Designing a minibinder against odorant binding protein 17

Our target is odorant binding protein 17, from the beetle family Tenebrionidae.

Target sequence: MKSTWFFLLLACSLTCALDQEFVDEFLEKMQEFGAQCAEETDATSDDIAELIARKLPPSTHEGKCMIFCMQKKFNMMKENGGIDRAGAIAALKPLQKADPELHQKVLKIFVTCGMRVKPSPDPCDTATELALCGKKEAEAIGLEDALLT

Starting binder sequence: SKADILATAKATLEALATPGGTDLSPAGQFKALKDTGKALNNAIFDPEPNDDPKVKAEQKALLKQTVTDLIIEF

Predicted starting complex, target first:
């Protein structure tokens, strides 16, 4: 019993590494989509820094539209500004293999926020509300940002 | 060294998160963010027998939190 409990404690550490291949693929997509979205939205370098800092809501409309564009590239938002709930669930499936515990937490955040946020006439505002909801829910369940506030 | 990689990654992420903290274009900022994450990822999975476990745990935590925060934001 104690040996099994000890293994469970080691396996459940929040400091367990994410799957290397998952991280590499995510980072490549993030760079590709980020560069494309920055060009499409005319976001400034200050807008990008603000997003990396997770200072929400963005101070500019271009910053808000960066969030919308990125969510579209990741198949979580429809072109018309509708929330793609099925797309978001599908996009998170690789995380299920990489870290099942993190996947459950992130999926709960996405489902909760998808149900709570009402689409706005401006899809950049809808995307911003989703990001704000996600940050708030992550904080509530202990997925805190220690370095990028 | 692995400790230097961690220190460099922290400094780069702080600069990227600061308005005017870099001279990079928006595309350059995303490239630097990706390169920083990959450097951490490679350091974590490089099987060095003399790796400091405390430094490696901190690298894992930083990368995991950064990736998780970006997934949730986007």
């Amino acid at each position: 019993m104690k040996s099994t409990w000890f293994f469970l404690l080691l396996a459940c550490s929040l400091t367990c590494a994410l799957d290397q291949e998952f991280v590499d693929e995510f980072l490549e997509k993030m760079q590709e989509f980020g560069a494309q979205c920055a060009e499409e939205t005319d976001a400034t370098s200050d807008d990008i820094a603000e997003l990396i800092a997770r200072k929400l809501p963005p101070s500019t409309h271009e910053g808000k539209c960066m969030i919308f564009c990125m969510q579209k590239k990741f198949n979580m938002m429809k072109e018309n500004g509708g929330i793609d709930r099925a797309g978001a669930i599908a996009a998170l499936k690789p995380l299920q293999k990489a870290d099942p515990e993190l996947h459950q937490k992130v999926l709960k955040i996405f489902v909760t926020c998808g149900m709570r946020v009402k689409p706005s006439p401006d899809p950049c505002d809808t995307a911003t509300e989703l990001a704000l909801c996600g940050k708030k829910e992550a904080e509530a369940i202990g997925l805190e940002d220690a370095l990028l506030t | 060294s692995k400790a230097d990689i961690l220190a460099t990654a922290k400094a780069t992420l702080e600069a990227l998160a600061t308005p005017g903290g870099t001279d990079l274009s928006p595309a350059g900022q995303f490239k630097a963010l990706k390169d920083t994450g990959k450097a951490l990822n490679n350091a974590i999975f490089d099987p060095e027998p003399n790796d400091d476990p405390k430094v490696k745990a901190e690298q894992k935590a930083l990368l995991k939190q950064t990736v998780t925060d970006l997934i949730i934001e986007f």

All the structures and binding effects here come from computation, and none has been measured.

We begin with the binder mutations A17P and F45L, and owing to this pair, the complex is predicted to weaken. A17, in the binder's first helix, rests on target I52 and A53. Proline loses both contacts, and the following loop lets go of target D46. L45, in the second helix, still meets target Q20. Since proline can disrupt a helix, it is the likelier culprit, though it is not tested alone. We keep the starting design as the current lead.

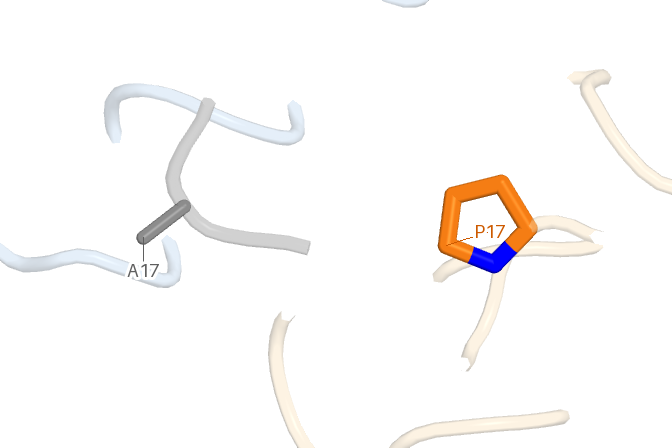
Binder mutation A17P has no target residue near enough to draw; in the close-ups, old side chains are gray, new ones orange and target residues blue. Only one of the repeated predictions is pictured each time, with dashes for its possible hydrogen bonds; the text follows the consensus of the predictions, so the two can differ.

Against the current lead, E48D with E73L is predicted to give a better binder. Position 48 lies in a loop and makes no lasting contact either way. In the third helix, E73 lies against target R54 without a salt bridge, whereas leucine settles against target L51 and L56. Offering those leucines a hydrophobic partner plausibly explains the gain. We carry both mutations forward.

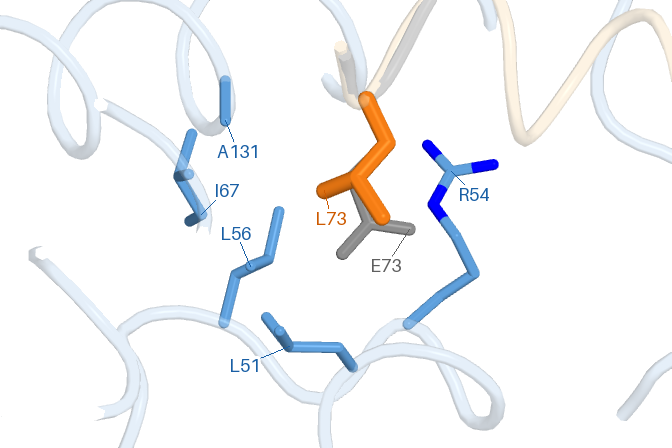
E73L is shown with target L51, R54, L56, I67 and A131.

Should the binder carry A27K and F45Y, its predicted affinity holds about steady. In the second helix, A27 only grazes target A35, while lysine packs there and forms a salt bridge with target E39. Tyrosine keeps the contact with target Q20, adds target A17 and hydrogen bonds to the backbone of target L18. Extra contacts evidently do not guarantee a gain, and we adopt neither mutation.

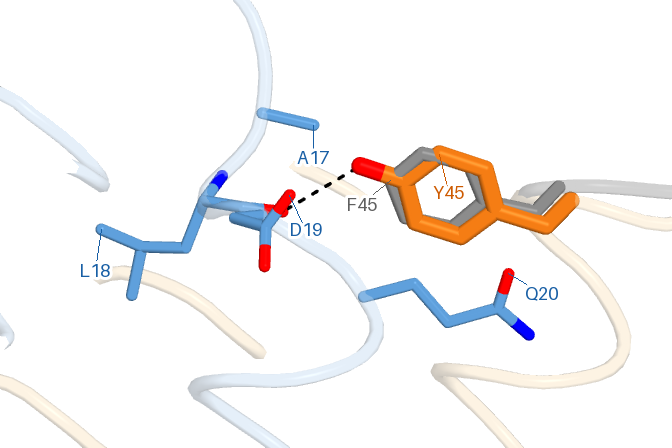
F45Y is shown with target A17, L18, D19 and Q20.

The A17F and V67K candidate is predicted to bind less strongly. F17 touches the same target residues as alanine, I52 and A53, although binder L16 loses its hold on I52. V67, in the third helix, sits on target L18 and F26. Lysine moves to target F22 and V23 and forms salt bridges with target D19 and D99. Those bridges may not repay the cost of putting a charge among hydrophobic groups. The current lead stays.

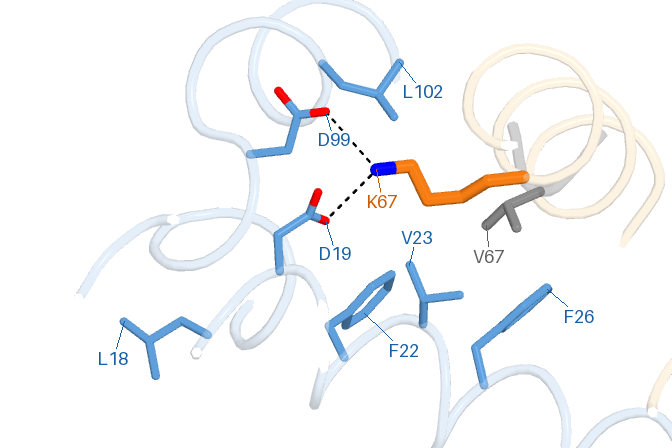
V67K is shown with target L18, D19, F22, V23, F26, D99 and L102.

With L16M and F74L, the binder's predicted affinity rises. In the first helix, methionine only brushes target A49 and I52, where leucine packed against I52. At the binder's tip, L74 keeps phenylalanine's contacts with target M70 and F74 and adds a backbone hydrogen bond to target Q71. Binder L70 also gains target M30. I would infer that the tip is better seated, though the mutations are not separated. This becomes the current lead.

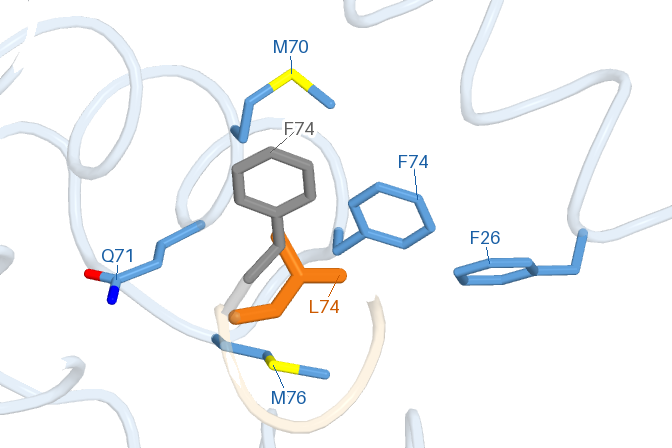
F74L is shown with target F26, M70, Q71, F74 and M76.

Owing to L13M and M16Y, the modelled complex weakens greatly. Both lie in the first helix. L13 has no stable contact, and methionine merely grazes target L147. Y16 skims target A49 and I52, much as methionine does. These small contact changes do not explain so large a loss, and we discard the pair.

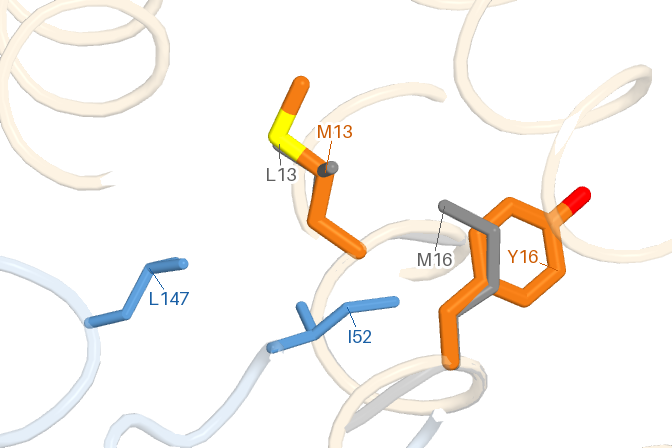
M16Y and L13M are shown with target I52 and L147.

Compared with the current lead, F45Y with L63W is predicted to make a far poorer binder. F45 now packs against target A17 and Q20, and tyrosine loosens both contacts. In the third helix, tryptophan extends leucine's contact with target V23 to target L27, but binder N41 loses its hydrogen bonds to target Q20 and D24. Since F45Y appeared earlier in a neutral pair, I suspect the bulky tryptophan is prying this region apart. Neither is kept.

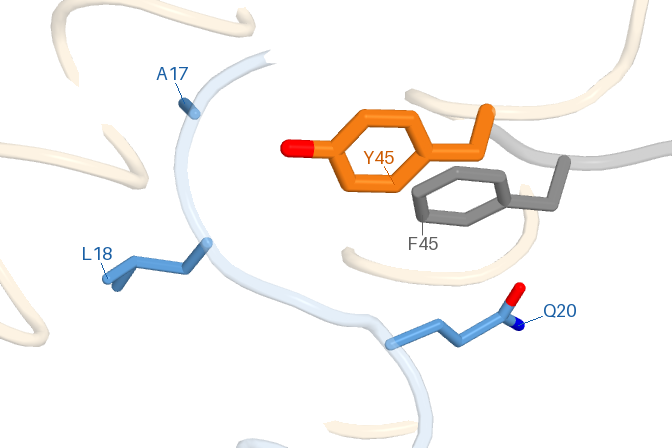
F45Y is shown with target A17, L18 and Q20.

If the binder takes M16L and A27K, its affinity is expected to rise. Restoring leucine turns a glancing contact back into packing against target I52. K27 again lies on target A35 and pairs with the acidic target E39. A27K gave no net gain alongside F45Y, so the leucine may matter more, but we cannot divide the credit. Both enter the current lead.

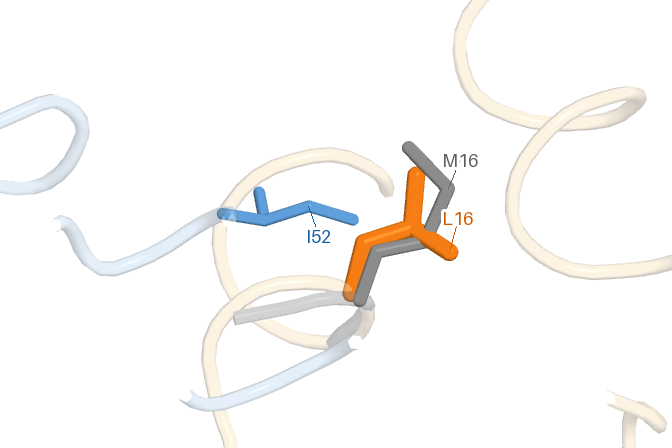
M16L is shown with target I52.

The candidate with L16Y and L70V is predicted to bind much less strongly. Tyrosine again only skims target A49 and I52, giving up leucine's packing. In the third helix, L70 spans target F26 and M30, while the shorter valine reaches only F26. Binder F30 loses target M30 as well. Thinner hydrophobic packing at both sites is a reasonable explanation, and the current lead stands.

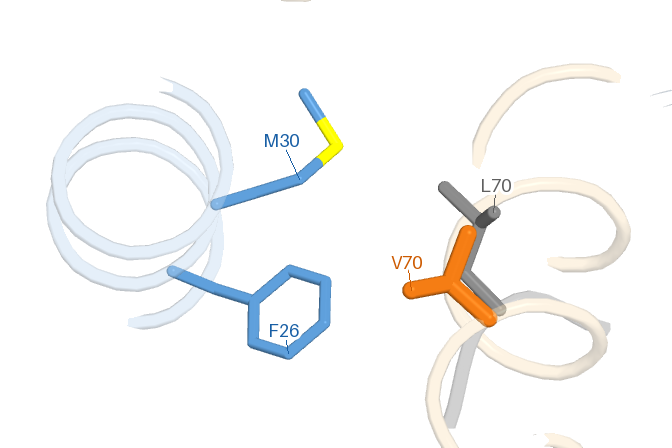
L70V is shown with target F26 and M30.

When L16N and L74Y modify the binder, its computed affinity falls steeply. The polar asparagine trades packing on target I52 for faint contacts with target I48, A49 and I52. Tyrosine keeps target M70 and F74 and adds target M30, but loses the backbone hydrogen bond to target Q71. Both mutations put polar groups beside hydrophobic surfaces, which may be costly. We keep both leucines.

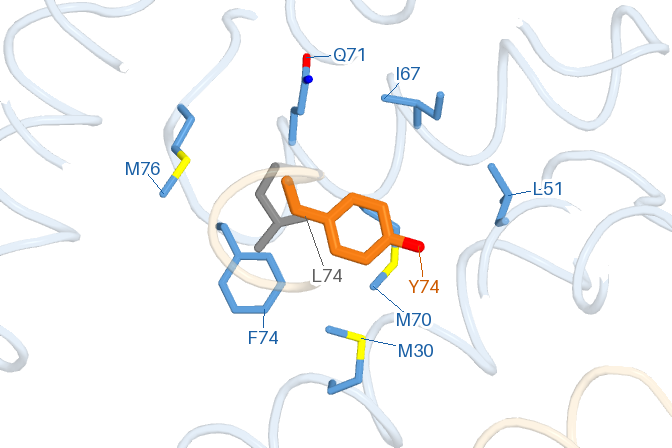
L74Y is shown with target M30, L51, I67, M70, Q71, F74 and M76.

On account of L16P and I72T, the complex is predicted to weaken. Proline loses target I52, and neighbouring binder A17 slips from target I52 and A53 to E50. In the third helix, I72 fits against the small target residues G134 and A138, whereas threonine only brushes these and a few neighbours. A disturbed first helix and looser packing could each contribute. We set this candidate aside.

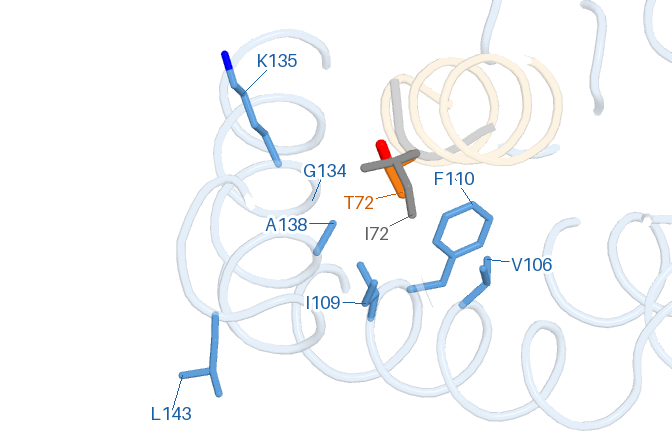
I72T is shown with target V106, I109, F110, G134, K135, A138 and L143.

Against the current lead, L63R with Q65M is predicted to give a much poorer binder. Arginine abandons leucine's partner, target V23, for a salt bridge with target D19. Also in the third helix, position 65 moves from target D145 to target L147 and L148. The whole binder shifts, and its F45 and K60 lose target A17. As with V67K, a salt bridge seems a poor exchange for hydrophobic packing. The current lead is unchanged.

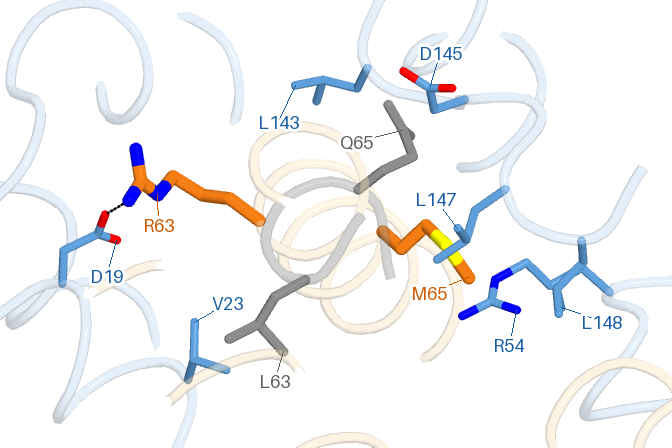
Q65M and L63R are shown with target D19, V23, R54, L143, D145, L147 and L148.

Should the binder carry F45H and T68I, its computed affinity stays roughly level. Histidine keeps target Q20 and exchanges packing on target A17 for a hydrogen bond to the backbone of target L18. In the third helix, T68 hardly reaches target L102, while isoleucine packs against it and target L143. Meanwhile, binder K38 loses its salt bridge to target E28, and binder I71 loses target F22. Gains and losses may cancel, and we take neither mutation.

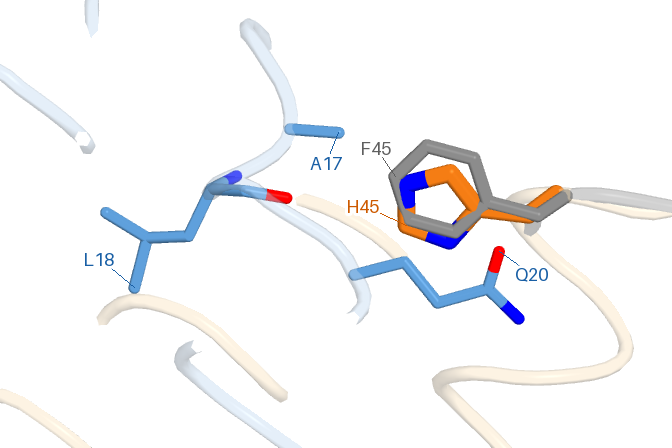
F45H is shown with target A17, L18 and Q20.

The E14Q and K34R candidate is expected to bind about as strongly as the current lead. In the first helix, glutamine gives up glutamate's contact with target L148. In the second, arginine keeps lysine's packing on target L27 and Q31, drops the hydrogen bond to Q31 and forms a salt bridge with target E28. Binder K38 switches its own bridge from E28 to target D24. The charges appear simply to change partners, and we leave the current lead alone.

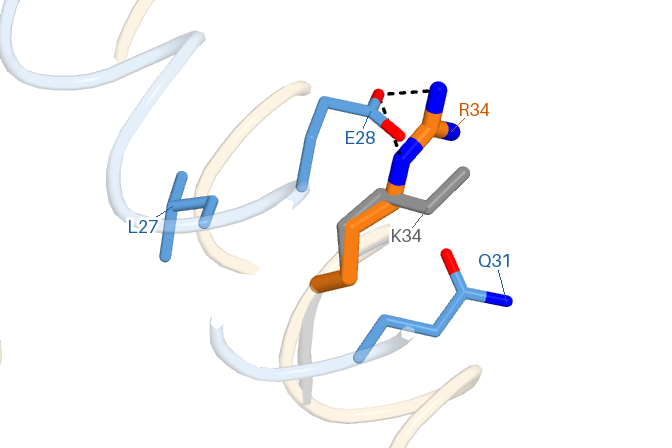
K34R is shown with target L27, E28 and Q31.

Through D69E and L73E, the binder's predicted affinity drops sharply. In the third helix, E69 preserves aspartate's salt bridge to target R54, adding a backbone hydrogen bond to R54 and contact with target E144. E73 leaves leucine's partner, target L56, for target L51 and R54, and binder L74 loses its hydrogen bond to target Q71. Reversing the earlier E73L puts a charge back beside hydrophobic residues, which I take to be the likelier cause. We keep D69 and L73.

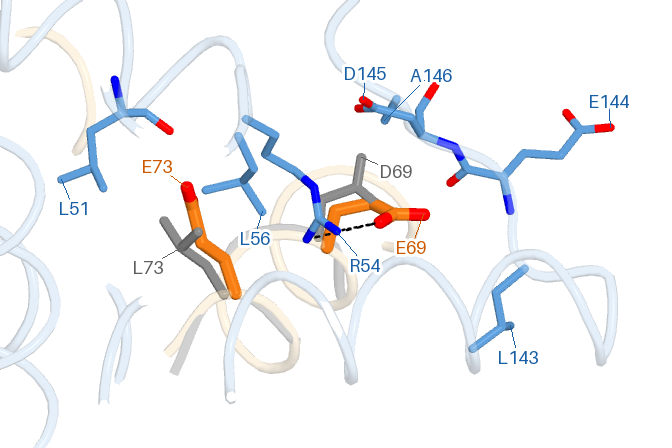
D69E and L73E are shown with target L51, R54, L56, L143, E144, D145 and A146.

Owing to F30L and L63Y, the complex is expected to weaken substantially. F30, in the second helix, spans target M30, G34, I48 and M66, and the smaller leucine retains only G34 and I48. Y63 keeps target V23 and adds target L18, while binder F45 loses target A17. An underfilled site at 30 and crowding at 63 are both plausible, and neither mutation is carried forward.

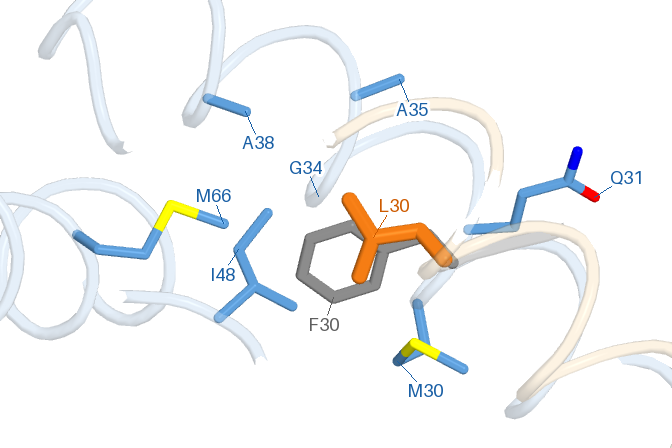
F30L is shown with target M30, Q31, G34, A35, A38, I48 and M66.

Our best design is therefore the lead established by M16L and A27K. It differs from the start by A27K, E48D, E73L and F74L, and is predicted to bind far better, with a confidently modelled interface.

Final binder sequence: SKADILATAKATLEALATPGGTDLSPKGQFKALKDTGKALNNAIFDPDPNDDPKVKAEQKALLKQTVTDLIILL

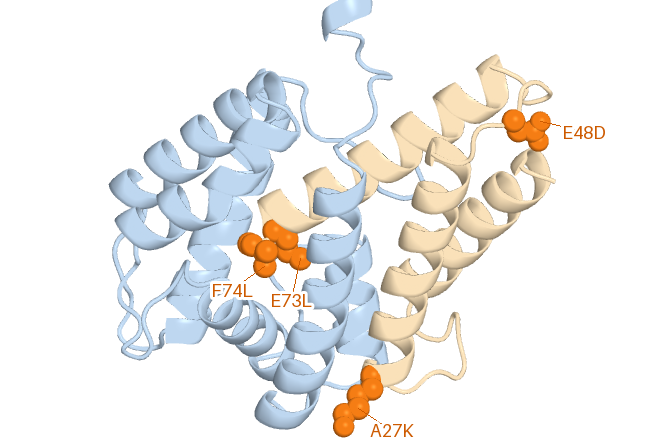
The final complex shows the target in pale blue, the binder in pale orange and the side chains that differ from the start as orange spheres.

So what does this target want? The predictions favor well-fitted hydrophobic side chains, bearing in mind that every mutation came with a partner. In the binder's first helix, they favor L16 and a small A17 against target I52 and A53. In the second, they favor an aromatic F30 reaching target M30, I48 and M66. In the third helix and tip, they favor L63 on target V23, V67 and L70 on target F26, I72 on target G134 and A138, L73 on target L56, and L74 against target M70 and F74.

Around that packing, the favored design places complementary polar groups: binder K27 by target E39, K38 by target E28, N41 by target Q20 and D24, K64 by target D99, and D69 by target R54. Binder positions 34 and 45 appear to have some latitude. The predictions argue against proline at 16 or 17, tyrosine or asparagine at 16, large aromatics at 63 or 74, and smaller side chains at 30, 70 or 72. They also discourage charges at 63, 67 or 73, even where a new salt bridge forms.